Q: The target is 8-oxo-dGTP diphosphatase from Neptuniibacter.

Target sequence: MPVHECVCFVLFSDNQVLLERREITDRFGDVALNIPGGHMEAGEKQRDTLLREVEEELGVIPISYDFLCDQPFVAQEAQLLHYYAVTEWAGEVLAQETAQVEWHSIESQLALSAADRAALHAMRKGLNNRSLAKADTLSH

Starting minibinder sequence: QDFPYSKEEYDRRIEEFVEAVKNGEAHKIPRSEKEELGTFILAKYYDKDEYMREILELFIEVLQ

A: The structures here are modeled, so every effect on binding is a prediction rather than a measurement.

Q: The first trial is G38→Y, in the binder's second helix, where the glycine just grazes target V74. Does this mutation affect predicted binding?

A: It seems to: predicted binding weakens sharply, and the starting design remains the parent. The variant has no reliable pose on the target. The helix probably lies too close to the target here to admit an aromatic ring.

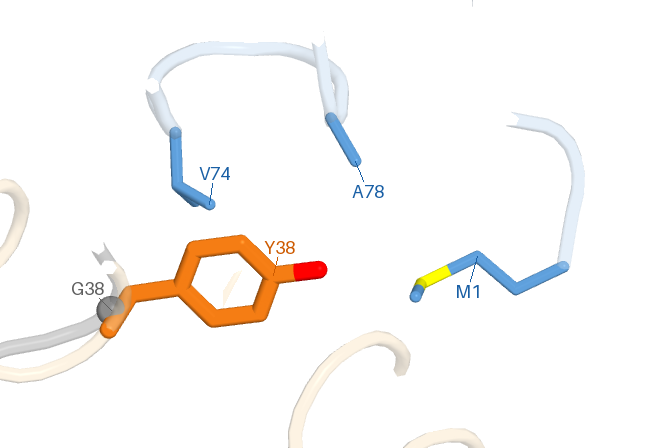
G38→Y is overlaid on the parent's pose near target M1, V74 and A78, with the old side chain gray, the new one orange and target residues blue. The close-ups each come from a single predicted structure, whose polar contacts are dashed; the discussion ignores those that don't recur across predictions.

Q: Binder I60, in the third helix, rests against target M1, V74, E77 and A78. Does I60→A reduce predicted affinity?

A: Yes, predicted affinity falls steeply, and the binder can no longer be placed with confidence. Alanine likely leaves a gap where isoleucine covers a largely nonpolar patch.

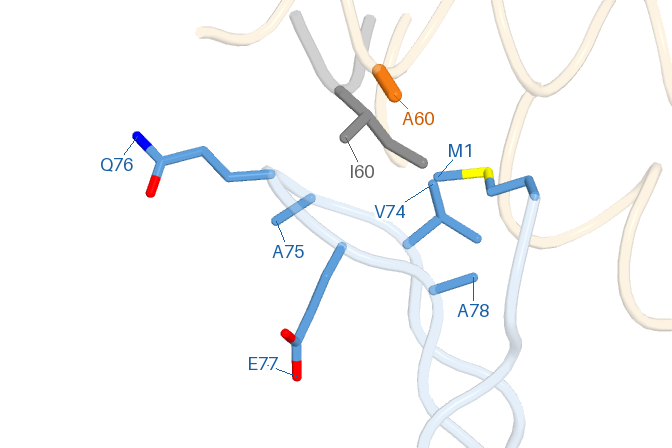
I60→A is shown with target M1, V74, E77 and A78.

Q: Q64, the binder's last residue, hydrogen-bonds to the backbone of target Q76. Is Q64→E predicted to improve on the parent?

A: No, it is a predicted step backward, with an uncertain pose. Glutamate cannot donate a hydrogen bond as glutamine's amide can, and its charge may be unwelcome near target E77.

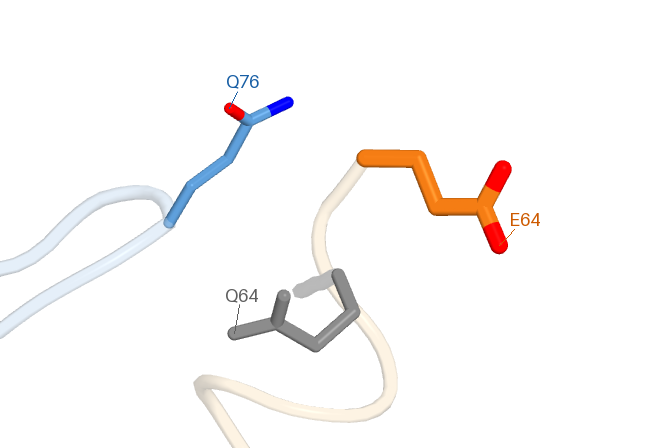
Q64→E is shown beside target Q76.

Q: L56, in the binder's third helix, lies against target M1 and V74. Is the L56→E variant expected to bind worse than the parent?

A: Yes, it is expected to be much worse. No convincing pose emerges, plausibly because burying a carboxylate against methionine and valine strips away its water without offering a polar partner.

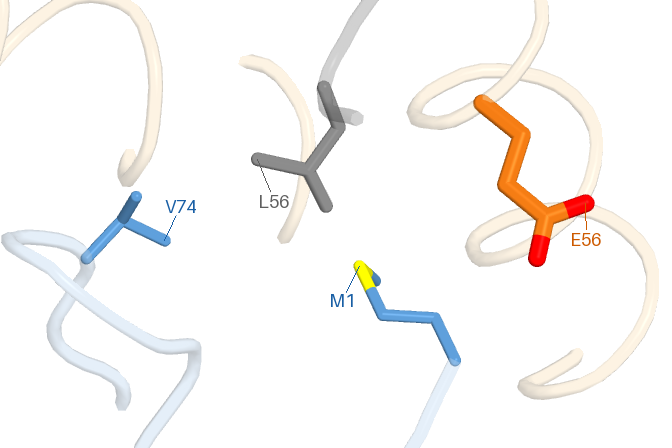
L56→E is overlaid on the parent's pose beside target M1 and V74.

Q: Q1, in the binder's opening loop, touches target P72 and A114 and hydrogen-bonds to that proline's backbone. How does Q1→P change predicted affinity?

A: It raises predicted affinity greatly, and this variant becomes the parent. The new proline gives up the hydrogen bond but nestles against target Q71, P72 and A114. Next door, binder D2 gains backbone hydrogen bonds with target A114 and R117, plus a salt bridge to that arginine. Proline's rigid ring may settle the end of the chain where D2 can make these contacts.

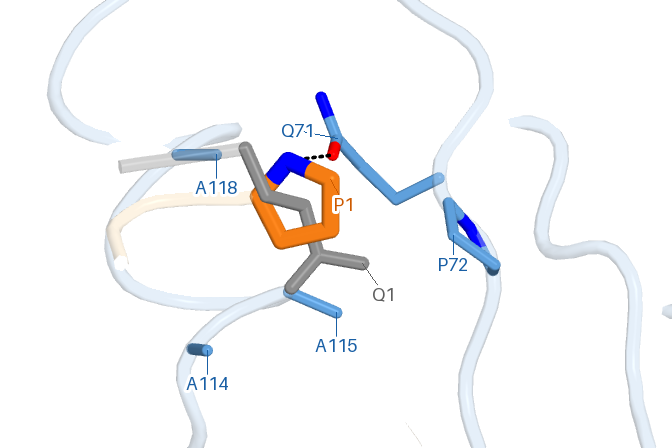
Q1→P is shown with target Q71, P72 and A114.

Q: K28, in a binder loop, only brushes target F28. How does K28→V stack up against the parent on predicted binding?

A: It is predicted to fall far behind, with no dependable pose. So faint a contact does not explain the loss, though a β-branched valine might distort the loop.

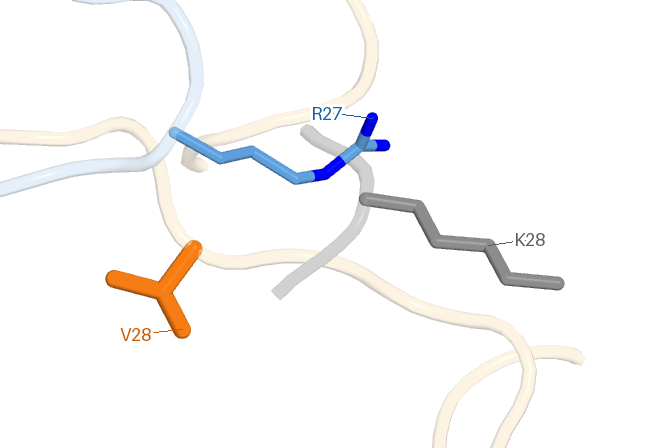
K28→V is overlaid on the parent's pose near target R27.

Q: L63, late in the binder's third helix, sits against target A75. Tell me whether L63→A affects modeled binding.

A: It appears to: modeled binding weakens. Alanine only skims target A75 and Q76, which suggests that leucine's reach is needed to cover this part of the target loop.

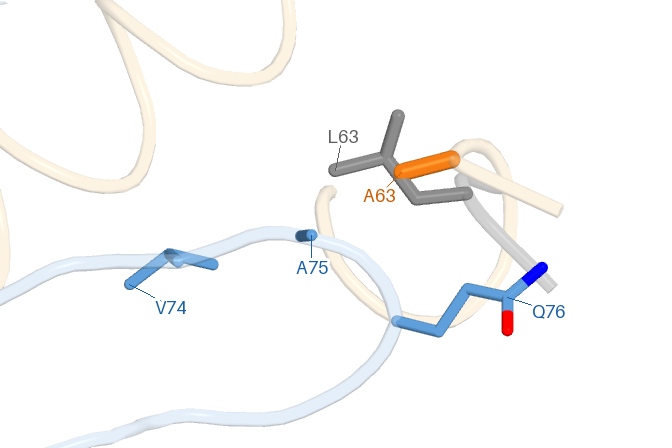
L63→A is shown with target V74, A75 and Q76.

Q: P4, in the binder's opening loop, makes light contact with target R117. Does P4→W reduce predicted affinity?

A: No, predicted affinity holds about steady, and the parent keeps its proline. Tryptophan does lie against target R117, but the cost of accommodating its bulky ring may cancel the benefit.

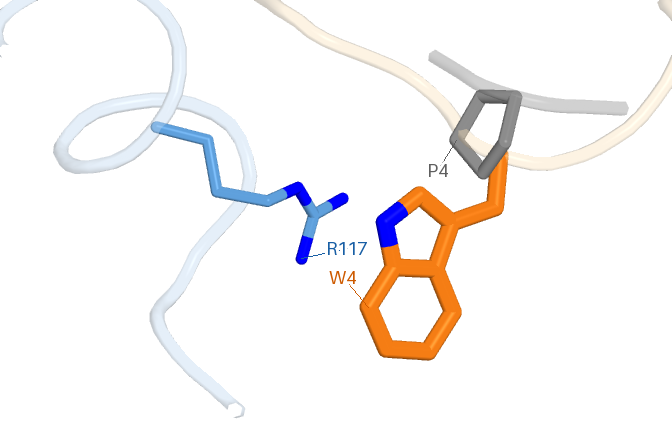
P4→W is shown beside target R117.

Q: T39, in the binder's second helix, contacts target F73 and hydrogen-bonds to the backbone of target V74. Is T39→D a predicted improvement?

A: No, the prediction is a large step backward, and the pose becomes unreliable. Threonine offers a hydroxyl for the target strand's backbone and a methyl for its aromatic ring. Aspartate probably serves neither role and brings a charge into a sheltered spot.

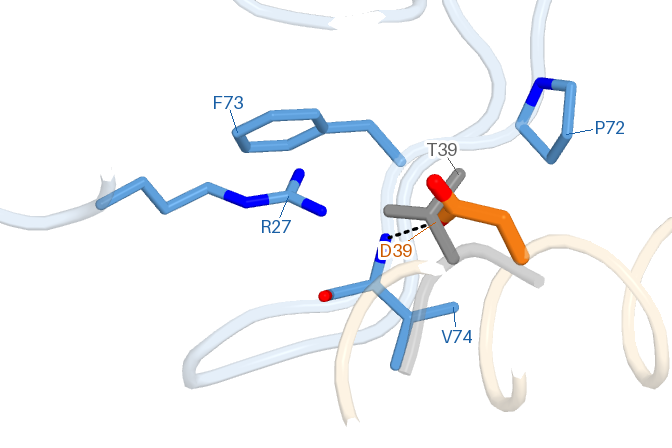
T39→D is shown with target R27, P72, F73 and V74.

Q: Binder E35, a turn earlier in that helix, leans on target A75. Is E35→G predicted to bind worse than the parent?

A: Yes, far worse in the prediction. Glycine loses the contact with target A75 and scarcely reaches target V74. Removing the side chain likely costs packing, and glycine's flexibility may also loosen the helix.

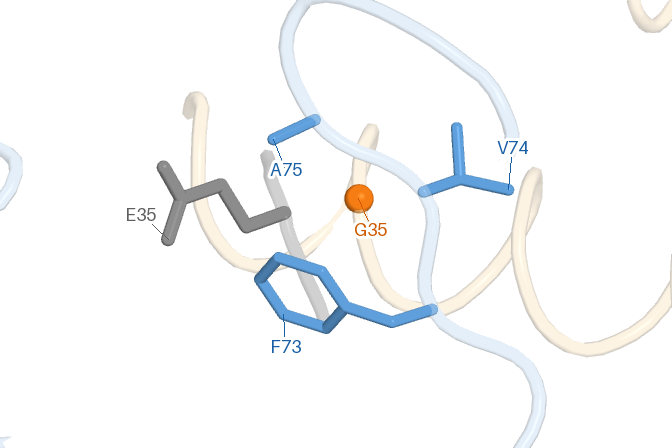
E35→G is shown with target F73, V74 and A75.

Q: Its neighbor in the helix, binder E36, forms a salt bridge with target R117. How does E36→N change computed affinity?

A: It lowers computed affinity. Asparagine makes no lasting contact with the target, and binder D2 also loses its salt bridge to target R117 and its backbone hydrogen bonds with target A114 and R117. The glutamate may hold the arginine where the binder's opening loop can engage it.

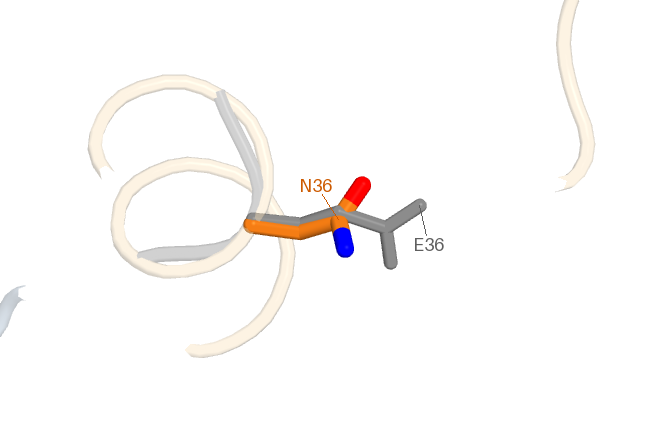
E36→N is shown with the parent overlaid on the new pose and no target residue near enough to draw.

Q: The next trial is P4→L, again replacing the binder's loop proline that lightly touches target R117. How does it compare with the parent on predicted binding?

A: It is predicted to come out ahead and becomes the parent, carrying Q1→P with it. Leucine settles against target R117, perhaps along the nonpolar stem of its side chain. Since tryptophan reaches the same residue without a gain, leucine's smaller size or its shape probably matters.

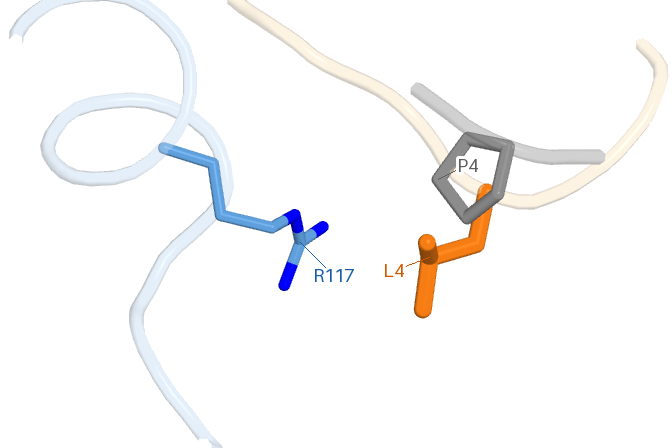
P4→L is shown beside target R117.

Q: In this parent, I60 of the binder's third helix contacts target V74, E77 and A78. Does I60→M affect predicted binding?

A: It seems to: predicted binding weakens greatly. Methionine keeps those partners and adds target M1 and Q76, but binder Y46 loses its contact with target V3. The longer, more flexible chain may touch more residues while fitting less snugly and disturbing the packing nearby.

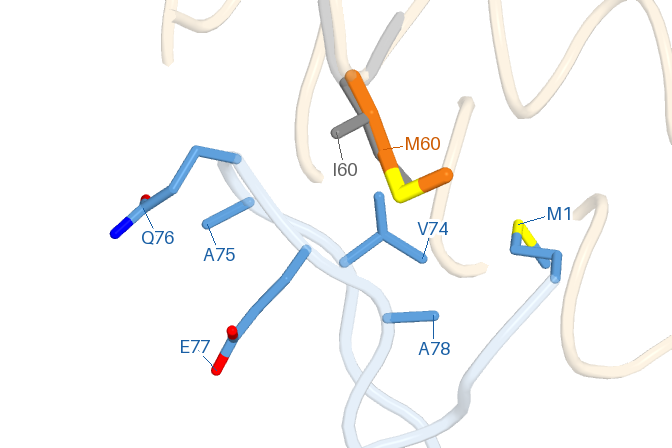
I60→M is shown with target M1, V74, Q76, E77 and A78.

Q: Binder G38, in the second helix, still has only a glancing contact with target V74. Does G38→V reduce modeled affinity?

A: Yes, modeled affinity drops sharply, and no trustworthy pose remains. With valine faring as tyrosine does, the likely explanation is that having no side chain lets this helix approach the target closely.

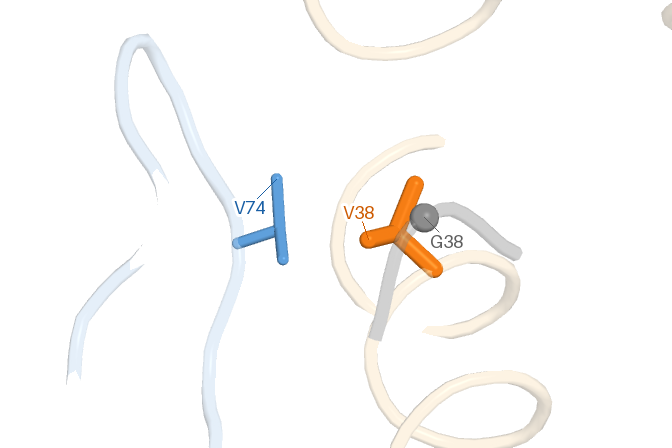
G38→V is shown beside target V74.

Q: I60→W puts an aromatic ring where the binder's isoleucine meets target V74, E77 and A78. Is it predicted to improve on the parent?

A: No, it is predicted to be a major setback. Tryptophan touches those residues and target M1, while binder Y46 again parts from target V3. As with methionine, a side chain that reaches farther may push the neighboring surfaces apart.

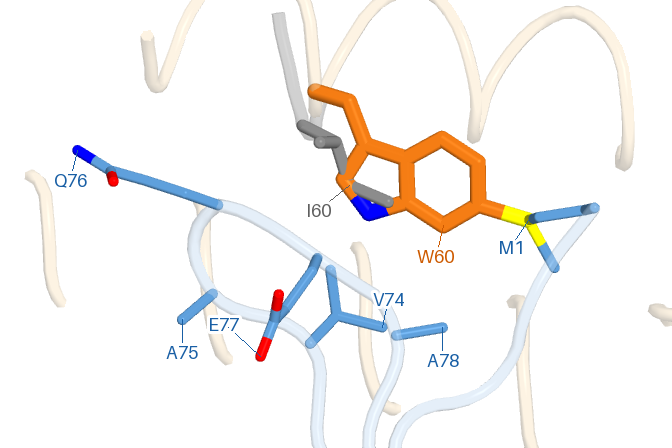
I60→W is shown with target M1, V74, E77 and A78.

Q: K34, in the binder's second helix, has no consistent contact with the target. Is K34→L expected to bind worse than the parent?

A: No, it is expected to bind better, and it becomes the parent. Leucine has no steady target contact either. Elsewhere, binder R31 trades a backbone hydrogen bond with target D26 for a salt bridge, binder E35 gains contact with target F73, and binder P30 leaves target F28. The benefit looks indirect, perhaps from a steadier or slightly shifted helix.

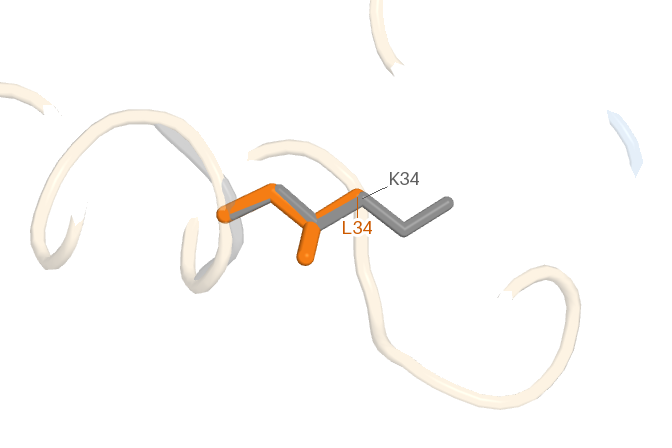
K34→L is shown with no target residue near enough to draw.

Q: Binder L4, in the opening loop, now rests on target R117. How does L4→W change predicted affinity?

A: It lowers predicted affinity, so leucine stays. Tryptophan still contacts target R117, and binder P1 picks up target Q71, but the salt bridge between binder R31 and target D26 disappears. This agrees with the earlier trials here, suggesting that leucine fits better than either tryptophan or proline.

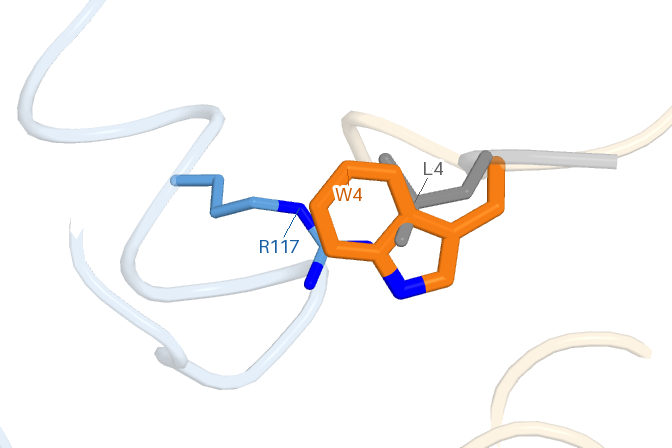
L4→W is shown beside target R117.

Q: S32, near the start of the binder's second helix, hardly reaches target D30. How does S32→L stack up against the parent on computed binding?

A: It is ahead on computed binding and becomes the parent. Leucine tucks against target I24, D30 and A32, probably filling a partly nonpolar recess that serine leaves open. Binder P30 regains target F28, and binder R31 swaps its salt bridge with target D26 back for the backbone hydrogen bond, while binder E35 loses target F73. The contacts that appear with K34→L therefore seem replaceable.

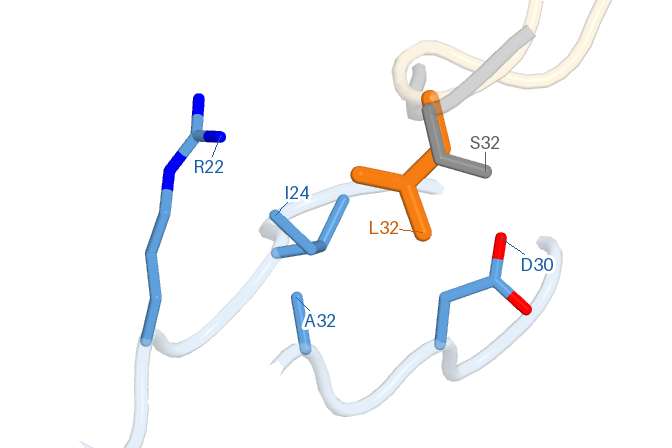
S32→L is shown with target R22, I24, D30 and A32.

Q: I60→Q places an amide in the binder's third helix, where isoleucine lies against target V74, E77 and A78. Tell me whether it affects predicted binding.

A: It appears to: predicted binding is far weaker. Glutamine contacts target M1 and E77 but loses target V74 and A78. Binder R31 also stops packing against target D26, as does binder E57 against target M1. A polar amide likely suits this patch poorly, and the other trials here suggest that isoleucine's compact, branched shape matters too.

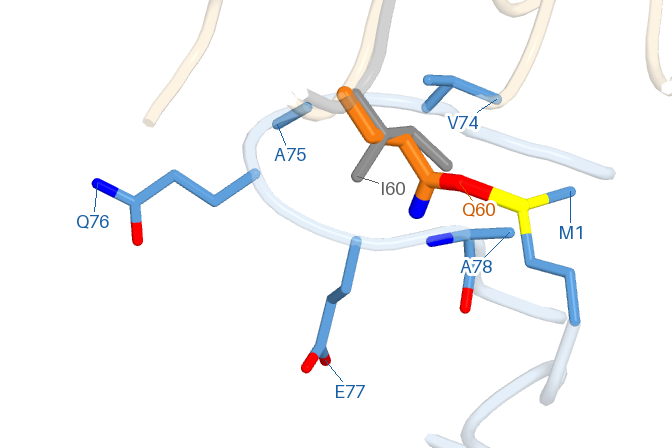
I60→Q is shown with target M1, V74, E77 and A78.

Q: Which design is best overall?

A: The one combining Q1→P, P4→L, S32→L and K34→L, which is predicted to bind far better than the starting design and has a confidently modeled interface.

Final sequence: PDFLYSKEEYDRRIEEFVEAVKNGEAHKIPRLELEELGTFILAKYYDKDEYMREILELFIEVLQ

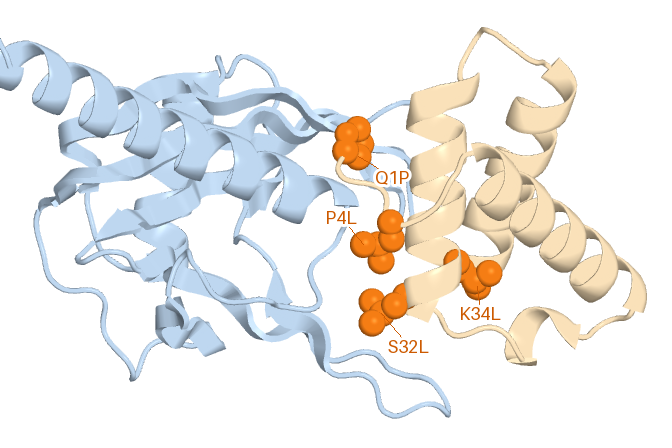
The final complex is shown with the target pale blue, the binder pale orange and the side chains that differ from the start as orange spheres.

Q: What does this target want from a binder?

A: The predictions favor a close, mostly nonpolar fit around target M1 and the stretch from target P72 to A78. Binder L42, Y46, L56, I60 and L63 supply it, although L42 and Y46 go untested. Binder position 60 prefers isoleucine to the smaller, longer, aromatic and polar replacements tried, and position 38 prefers glycine. Binder T39 and Q64 add neutral side chains that hydrogen-bond to the target's backbone, while binder E35 covers target A75 and, in the final design, pairs with target R22.

At the target helix bearing A114 and R117, the predictions favor proline at binder position 1, acidic side chains at 2 and 36, and leucine at 4. Near target I24, D30 and A32, they favor leucine at binder position 32. They also prefer leucine to lysine at binder position 34, and lysine to valine at 28, despite little or no direct contact.

The changes to avoid in the binder, by these predictions, are new negative charges at 39, 56 or 64, added bulk at 38, trimmed side chains at 35, 60 or 63, and loss of the acid at 36. Touching more of the target is no guarantee of better predicted binding, as methionine and tryptophan at 60 show.